Designing a nanobody against HypA

The target is HypA from Actinomycetota, a protein that helps deliver nickel to hydrogenase. The site combines a β-strand near its C-terminus, an adjacent helix, and charged side chains on neighbouring strands and loops. All structures and binding effects here are predicted by computation, not measured.

Target sequence: MHEAHTASDLVRTAGVVALDEGAERVVSLTVRVGSLSHIDPESLRHQIEWHAKGTVVEGARVEVETGPPFSVDEPDRHASEVVLVSVDVGS

Starting nanobody: QVQLVESGGGLVQPGRSLRLSCAASGYSSYYFLMAWYRQAPGKQRELVASIEVNGRTDYADSVKGRFTISRDNGKNTVYLQMNSLKPEDTAVYYCNVGLGDYWGQGTQVTVSS

Co-folded model of the target and the binder:
Amino acid sequence: MHEAHTASDLVRTAGVVALDEGAERVVSLTVRVGSLSHIDPESLRHQIEWHAKGTVVEGARVEVETGPPFSVDEPDRHASEVVLVSVDVGS
Amino acid sequence: QVQLVESGGGLVQPGRSLRLSCAASGYSSYYFLMAWYRQAPGKQRELVASIEVNGRTDYADSVKGRFTISRDNGKNTVYLQMNSLKPEDTAVYYCNVGLGDYWGQGTQVTVSS
């Protein structure tokens, strides 16, 4: 459920990027899971693939990265988040 | 893979302006967050400004009202318009994309009378 809501938002955002740039589809997207987010990367990837059905994101390669470990000296401002890093588009 | 090409640095007098640009080369990739950082000698690298793909911006307090970040998504390029430059702005300015994954080599900005 937590991953499902996050995945839906990521797919919608990736789709908007593709449409705004005049592309026909999303070829791949890279997502970063913050080290404190409590999100399972494999579950998130599957949820993204599920929510992509019927959209311009369908069939896109989903790359999931893990954010840096927690550090008081160099805090990651996205540590508790899942963030869309990049979207590759195509025709 | 991804190469960042920075330009626009130089030596200027206080009160003058510079415009930095940074183009991300490669495939048709769009980065959600593009940012400028700076590092003065003997100091830690600090965030100057960031901009999301939807145009939402964030600025360090020290530059608010003087610097403006913008981007051209079609060119995969981020800009920093630096007005009313002060000696305290002297630093190497770095372009960053991919939430720290990719950094430019830096461009020197020197503000001196």

Numbering is sequential along each chain, not by an antibody scheme. At the start, CDR1 residues Ser28, Tyr30 and Phe32 make backbone hydrogen bonds to target Val89, Val87 and Val85, as paired β-strands do. CDR2 touches the helix at target Val17, and CDR3 lies against target Arg32, His78 and Val83. Each design mutates the baseline, the best nanobody so far, and is compared with it.

The Ser28→Asn variant is a stronger predicted binder than the starting nanobody. Both residues at this CDR1 position pack against target Val89 and hydrogen-bond to its backbone, so the contacts do not explain the gain. This design becomes the baseline.

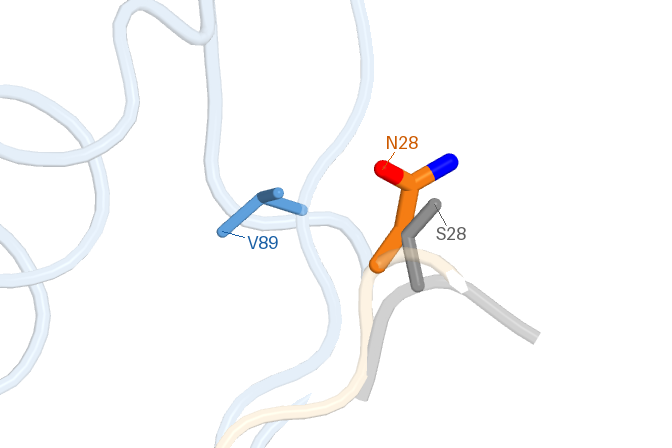
Ser28→Asn beside target Val89, with the old side chain in gray, the new one in orange and target residues in blue. In every panel, a dashed line is a polar contact in that particular model; the text goes by what most predictions agree on, which may be fewer bonds.

Asp101→Val, in CDR3, is predicted to impair binding. Aspartate forms a salt bridge with target Arg32, although it also sits near the like charge of Glu65. Valine makes no lasting contact, so the bridge is probably given up for too little in return. Elsewhere, binder Leu33 reaches target His78 while binder Val53 leaves target Val17. Asp101 stays.

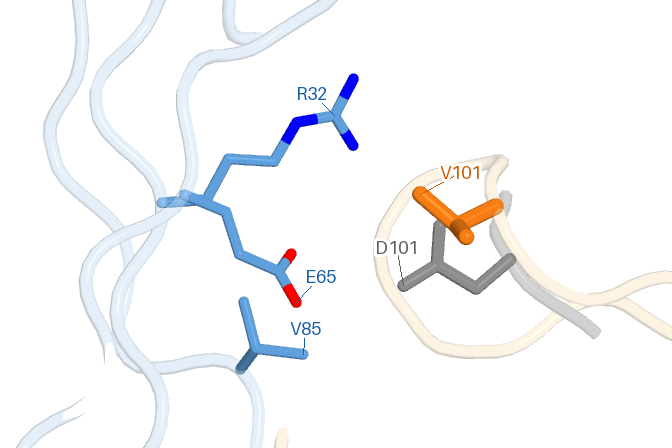
Asp101→Val with target Arg32, Glu65 and Val85.

Introducing Phe32→Gly + Leu99→Gln sharply lowers predicted affinity, and the complex cannot be modelled with confidence. In the baseline, Phe32 packs on target Thr13 and Leu84, and Leu99 on target Arg32, His78 and Val83. Glycine removes one hydrophobic side chain and glutamine makes the other polar. Either could be responsible, and neither is kept.

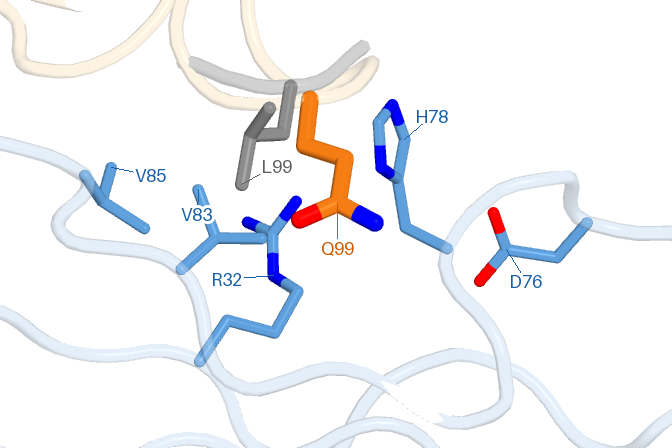
Leu99→Gln near target Arg32, His78 and Val83.

Modelling places Ser29→Ile far below the baseline, with no reliable binding geometry. This CDR1 serine hydrogen-bonds to target Asp88. Isoleucine has no hydroxyl to offer and would put hydrocarbon beside a carboxylate, a plausible cause of the loss.

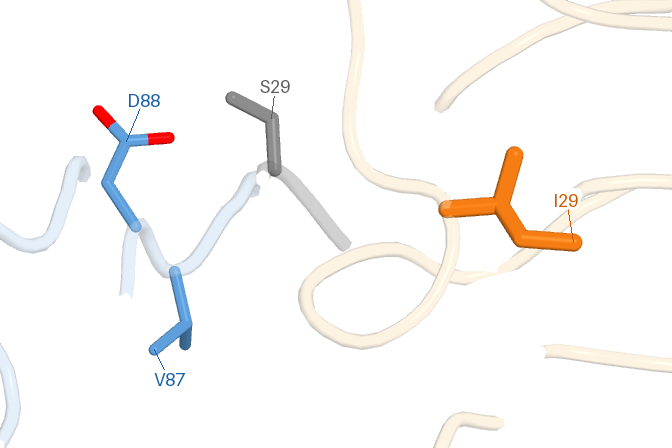
Ser29→Ile laid onto the baseline pose, with target Val87 and Asp88.

Predicted affinity for Asn28→Val drops steeply, and the nanobody's placement becomes uncertain. Asn28 holds one end of the strand pairing, at target Val89. Valine's branching next to the backbone may be awkward there, but without a dependable structure this is conjecture.

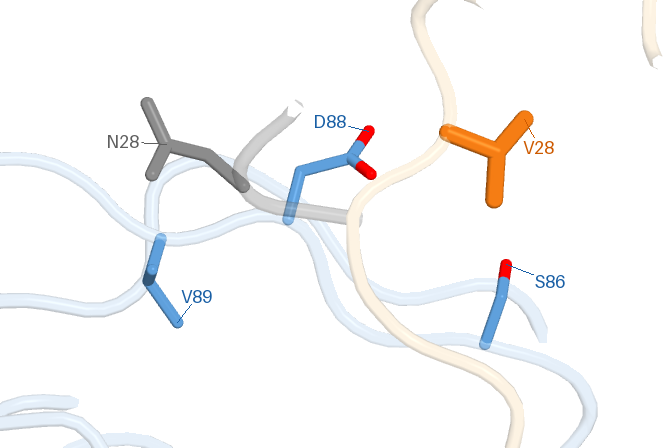
Asn28→Val laid onto the baseline pose, with target Ser86, Asp88 and Val89.

With Leu99→Glu, the nanobody is expected to bind worse. Glutamate retains the backbone hydrogen bond to target Arg32 and the packing on Val83, and adds a hydrogen bond to His78. However, it no longer packs on Arg32 or His78, and forms no salt bridge with the arginine. Nonpolar coverage seems worth more here than the new bond, so Leu99 remains.

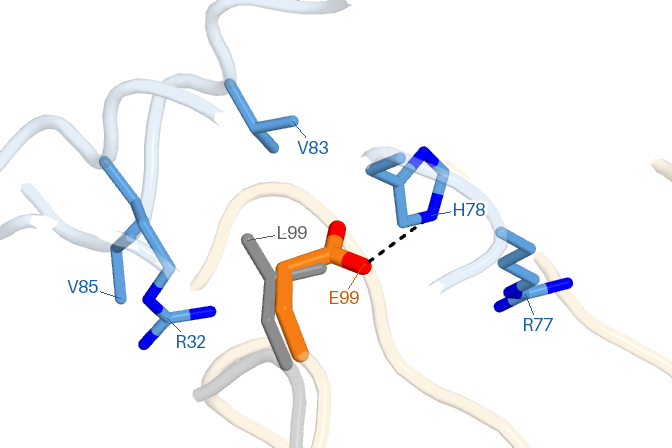
Leu99→Glu with target Arg32, His78 and Val83.

The Asn28→Met + Tyr31→Ser variant is a much weaker predicted binder and yields no trustworthy complex. It replaces the asparagine at target Val89 and removes the CDR1 ring that rests on target Ser86. The two effects cannot be separated, and both mutations are dropped.

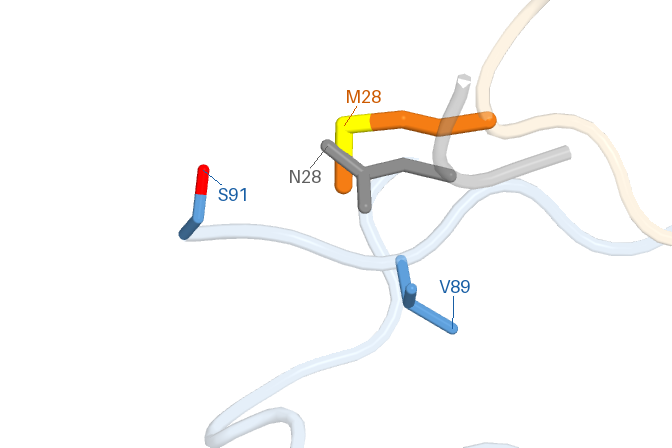
Asn28→Met near target Val89 and Ser91.

Tyr30→Phe + Tyr31→Phe leaves predicted binding about where it is. Like tyrosine, Phe30 packs on target Val17, Glu21 and Val89 and pairs with the Val87 backbone, while Phe31 still rests on target Ser86. The hydroxyls appear dispensable as long as the rings remain. With no clear gain, the baseline keeps its tyrosines.

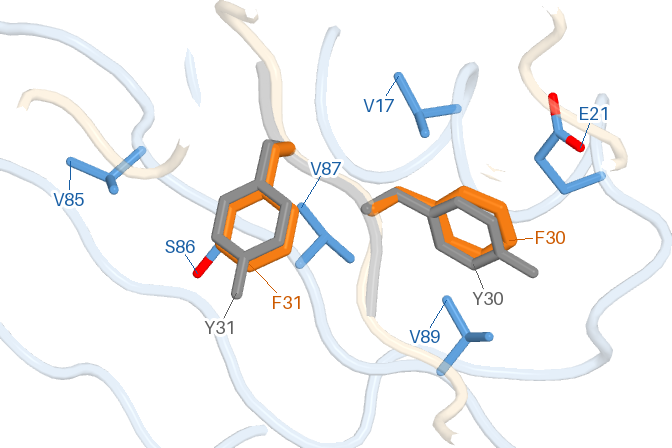
Tyr30→Phe + Tyr31→Phe with target Val17, Glu21, Ser86, Val87 and Val89.

Introducing Tyr31→Ala greatly lowers predicted affinity, and no convincing pose emerges. A methyl group presumably cannot cover target Ser86 as the ring does. Made alone, this mutation shows that a modest-looking contact can belong to an important residue.

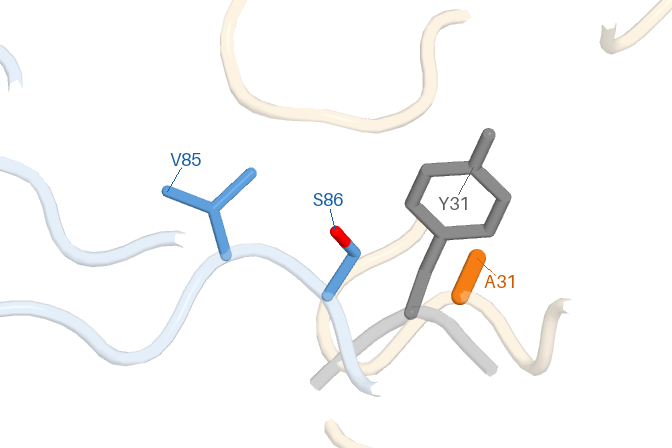
Tyr31→Ala near target Val85 and Ser86.

Tyr31→Ile also falls far below the baseline in the predictions, again without a dependable structure. Isoleucine offers more hydrophobic bulk than alanine, but it is branched rather than flat. Since phenylalanine is tolerated, the position over target Ser86 seems to need an aromatic ring specifically.

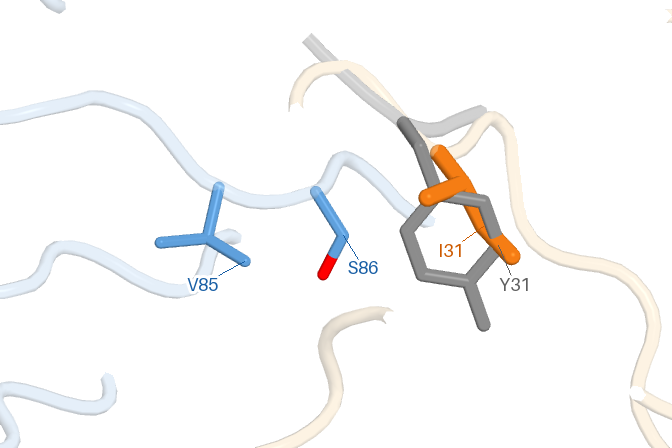
Tyr31→Ile near target Val85 and Ser86.

Predicted affinity for Phe32→Met rises substantially. Phenylalanine packs on target Thr13 and Leu84. Methionine gives up Thr13 but reaches Val17 on the helix and Leu84, Val85, Ser86 and Val87 along the strand, preserving the backbone bond to Val85. Its flexible chain probably fits between helix and strand better than a rigid ring. The gain comes although binder Val53 loses its packing on target Val17, and binder Leu99 on target His78. Met32 joins Asn28 in the baseline.

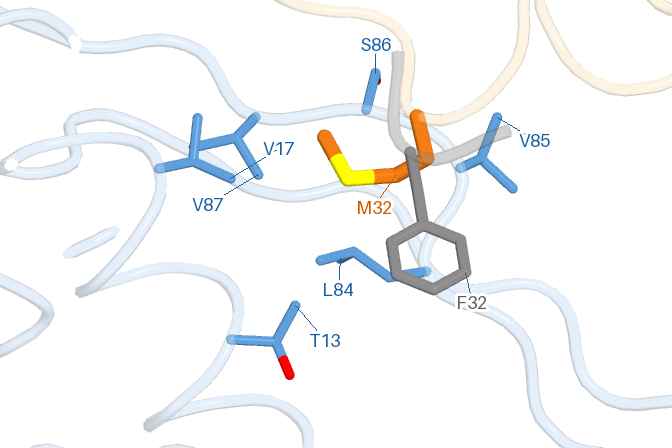
Phe32→Met with target Thr13, Val17 and the strand from Leu84 to Val87.

If Asn28→Leu is made, the nanobody is expected to bind worse. Leucine keeps both the backbone bond and the packing at target Val89, while binder Met32 loses touch with target Ser86. That small difference is not a clear explanation, but a hydrophobic neighbour evidently does not guarantee that a hydrophobic residue helps. Asn28 stays.

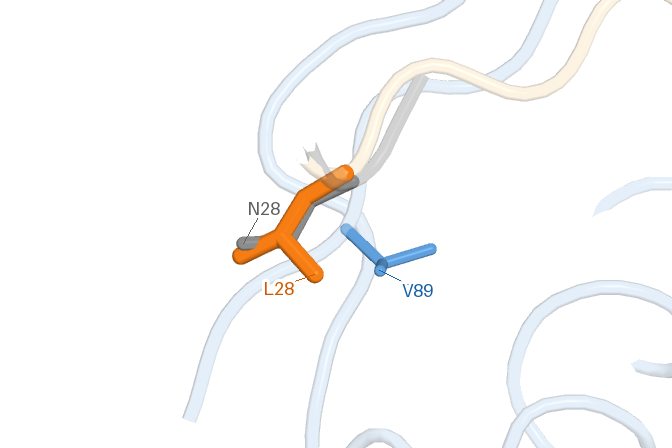
Asn28→Leu beside target Val89.

The Ser29→Asp variant is a far weaker predicted binder than the baseline. Aspartate sits against target Asp88, turning a hydrogen bond into a meeting of negative charges. Binder Met32 also slips off target Ser86 and Val87, though Leu99 gains packing on target Arg32. Both replacements of Ser29 suggest that Asp88 needs a hydrogen-bond donor.

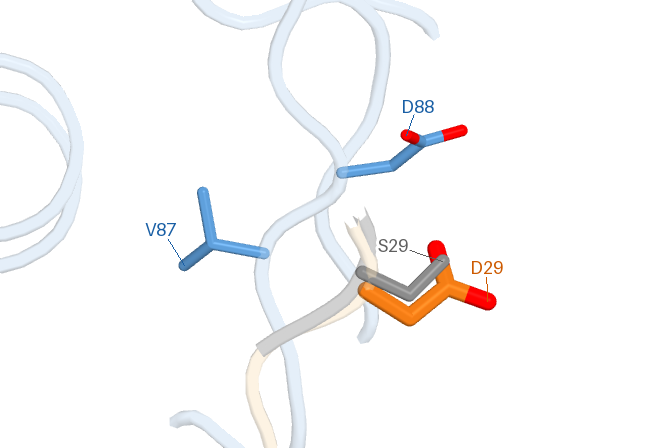
Ser29→Asp with target Val87 and Asp88.

Tyr30→Met + Asn96→Leu severely impairs predicted binding. Met30 keeps the tyrosine's partners, and CDR3 position 96 has no stable target contact before or after. Yet the pose shifts: binder Leu99 packs more extensively, while Asn28 loses its hold on target Val89 and Met32 leaves target Ser86. Fraying of the strand pairing may explain the loss, but either mutation could cause it, and both are discarded.

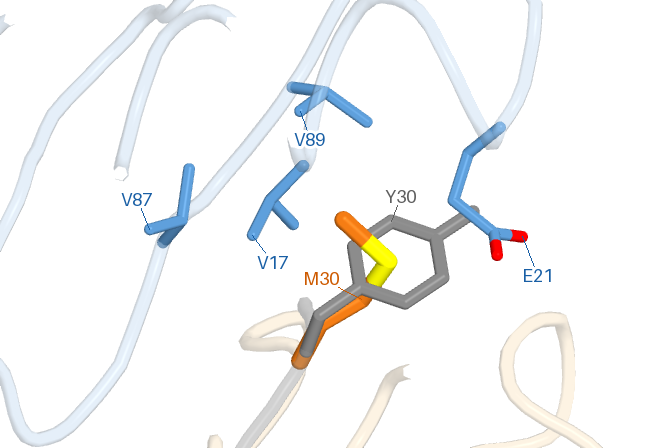
Tyr30→Met with target Val17, Glu21, Val87 and Val89.

Introducing Val53→Leu + Asp101→Ile raises predicted affinity. In CDR2, valine only grazes target Val17, whereas the longer leucine packs against it. Ile101 gives up the salt bridge, escapes the nearby like charge, and packs on target Arg32 and Glu65, which Val101 did not do. The pose shifts, bringing binder Leu99 against target Arg32 and His78. In exchange, binder Met32 leaves target Ser86 and Val87, and binder Asn73 loses a hydrogen bond to target Glu21. Neither mutation can be credited alone, and both enter the baseline.

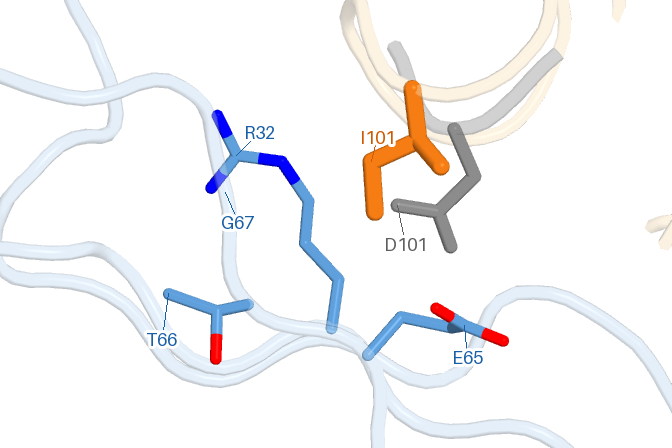
Asp101→Ile with target Arg32, Glu65, Thr66 and Gly67, the earlier nanobody laid onto the new pose.

Modelling puts Tyr31→Val + Gly98→Trp far below the baseline, with no credible binding mode. Valine removes the ring over target Ser86, which could suffice given the alanine and isoleucine results. Tryptophan may also crowd CDR3 where the Gly98 backbone bonds to target Arg32, but its own effect is unknown. Neither is retained.

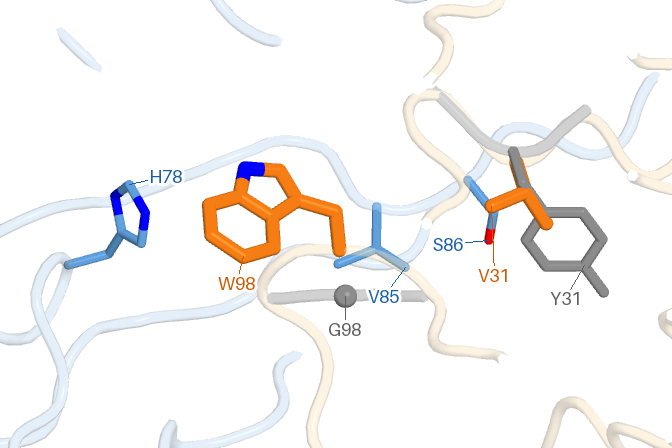
Gly98→Trp + Tyr31→Val laid onto the baseline pose, with target His78, Val85 and Ser86.

Predicted affinity for Leu99→Asn goes down. Asparagine still packs on target Arg32, His78 and Val83 and adds a hydrogen bond to His78, but the backbone bond to Arg32 disappears. As with glutamate, a polar link to the histidine apparently does not compensate for losing leucine, which stays.

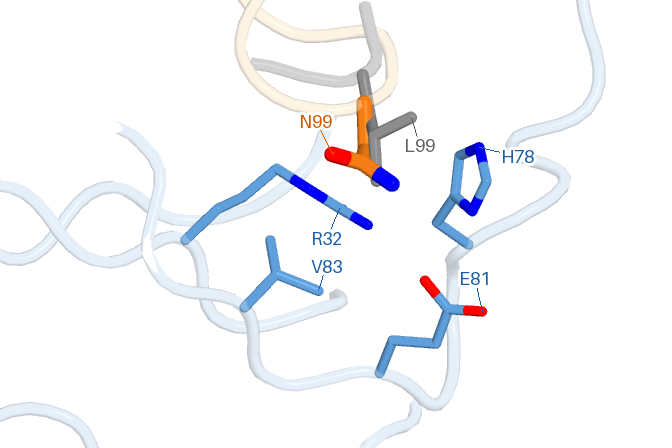
Leu99→Asn with target Arg32, His78, Glu81 and Val83.

The best design overall carries Ser28→Asn + Phe32→Met + Val53→Leu + Asp101→Ile and is predicted to bind far better than the starting nanobody. Its confidently modelled interface also includes a salt bridge from framework Arg45 to target Glu74, and binder Tyr102 packing on and hydrogen-bonding to target Glu65.

Final nanobody: QVQLVESGGGLVQPGRSLRLSCAASGYNSYYMLMAWYRQAPGKQRELVASIELNGRTDYADSVKGRFTISRDNGKNTVYLQMNSLKPEDTAVYYCNVGLGIYWGQGTQVTVSS

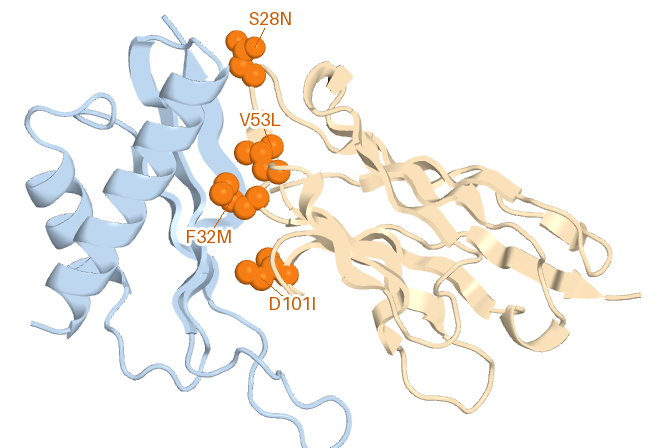
The final complex, with the target in pale blue, the nanobody in pale orange and side chains that differ from the start as orange spheres.

For this target, the predictions favor a CDR1 paired backbone to backbone with target Val85, Val87 and Val89. Along that binder strand they prefer asparagine at 28, serine at 29 to bond with target Asp88, an aromatic ring at 31 over target Ser86, and flexible methionine at 32 between target Val17 and Leu84. Tyrosine and phenylalanine both appear to serve at 30 and 31. Beyond CDR1, they favor hydrophobic packing: leucine at 99 against target Arg32, His78 and Val83, and, as a pair, leucine at 53 on target Val17 with isoleucine at 101 across target Arg32 and Glu65.

The predictions argue against valine or leucine at binder position 28, a negative charge or hydrophobic bulk at 29, loss of the ring at 31, polar residues at 99, and giving up the salt bridge at 101 with no contact to replace it.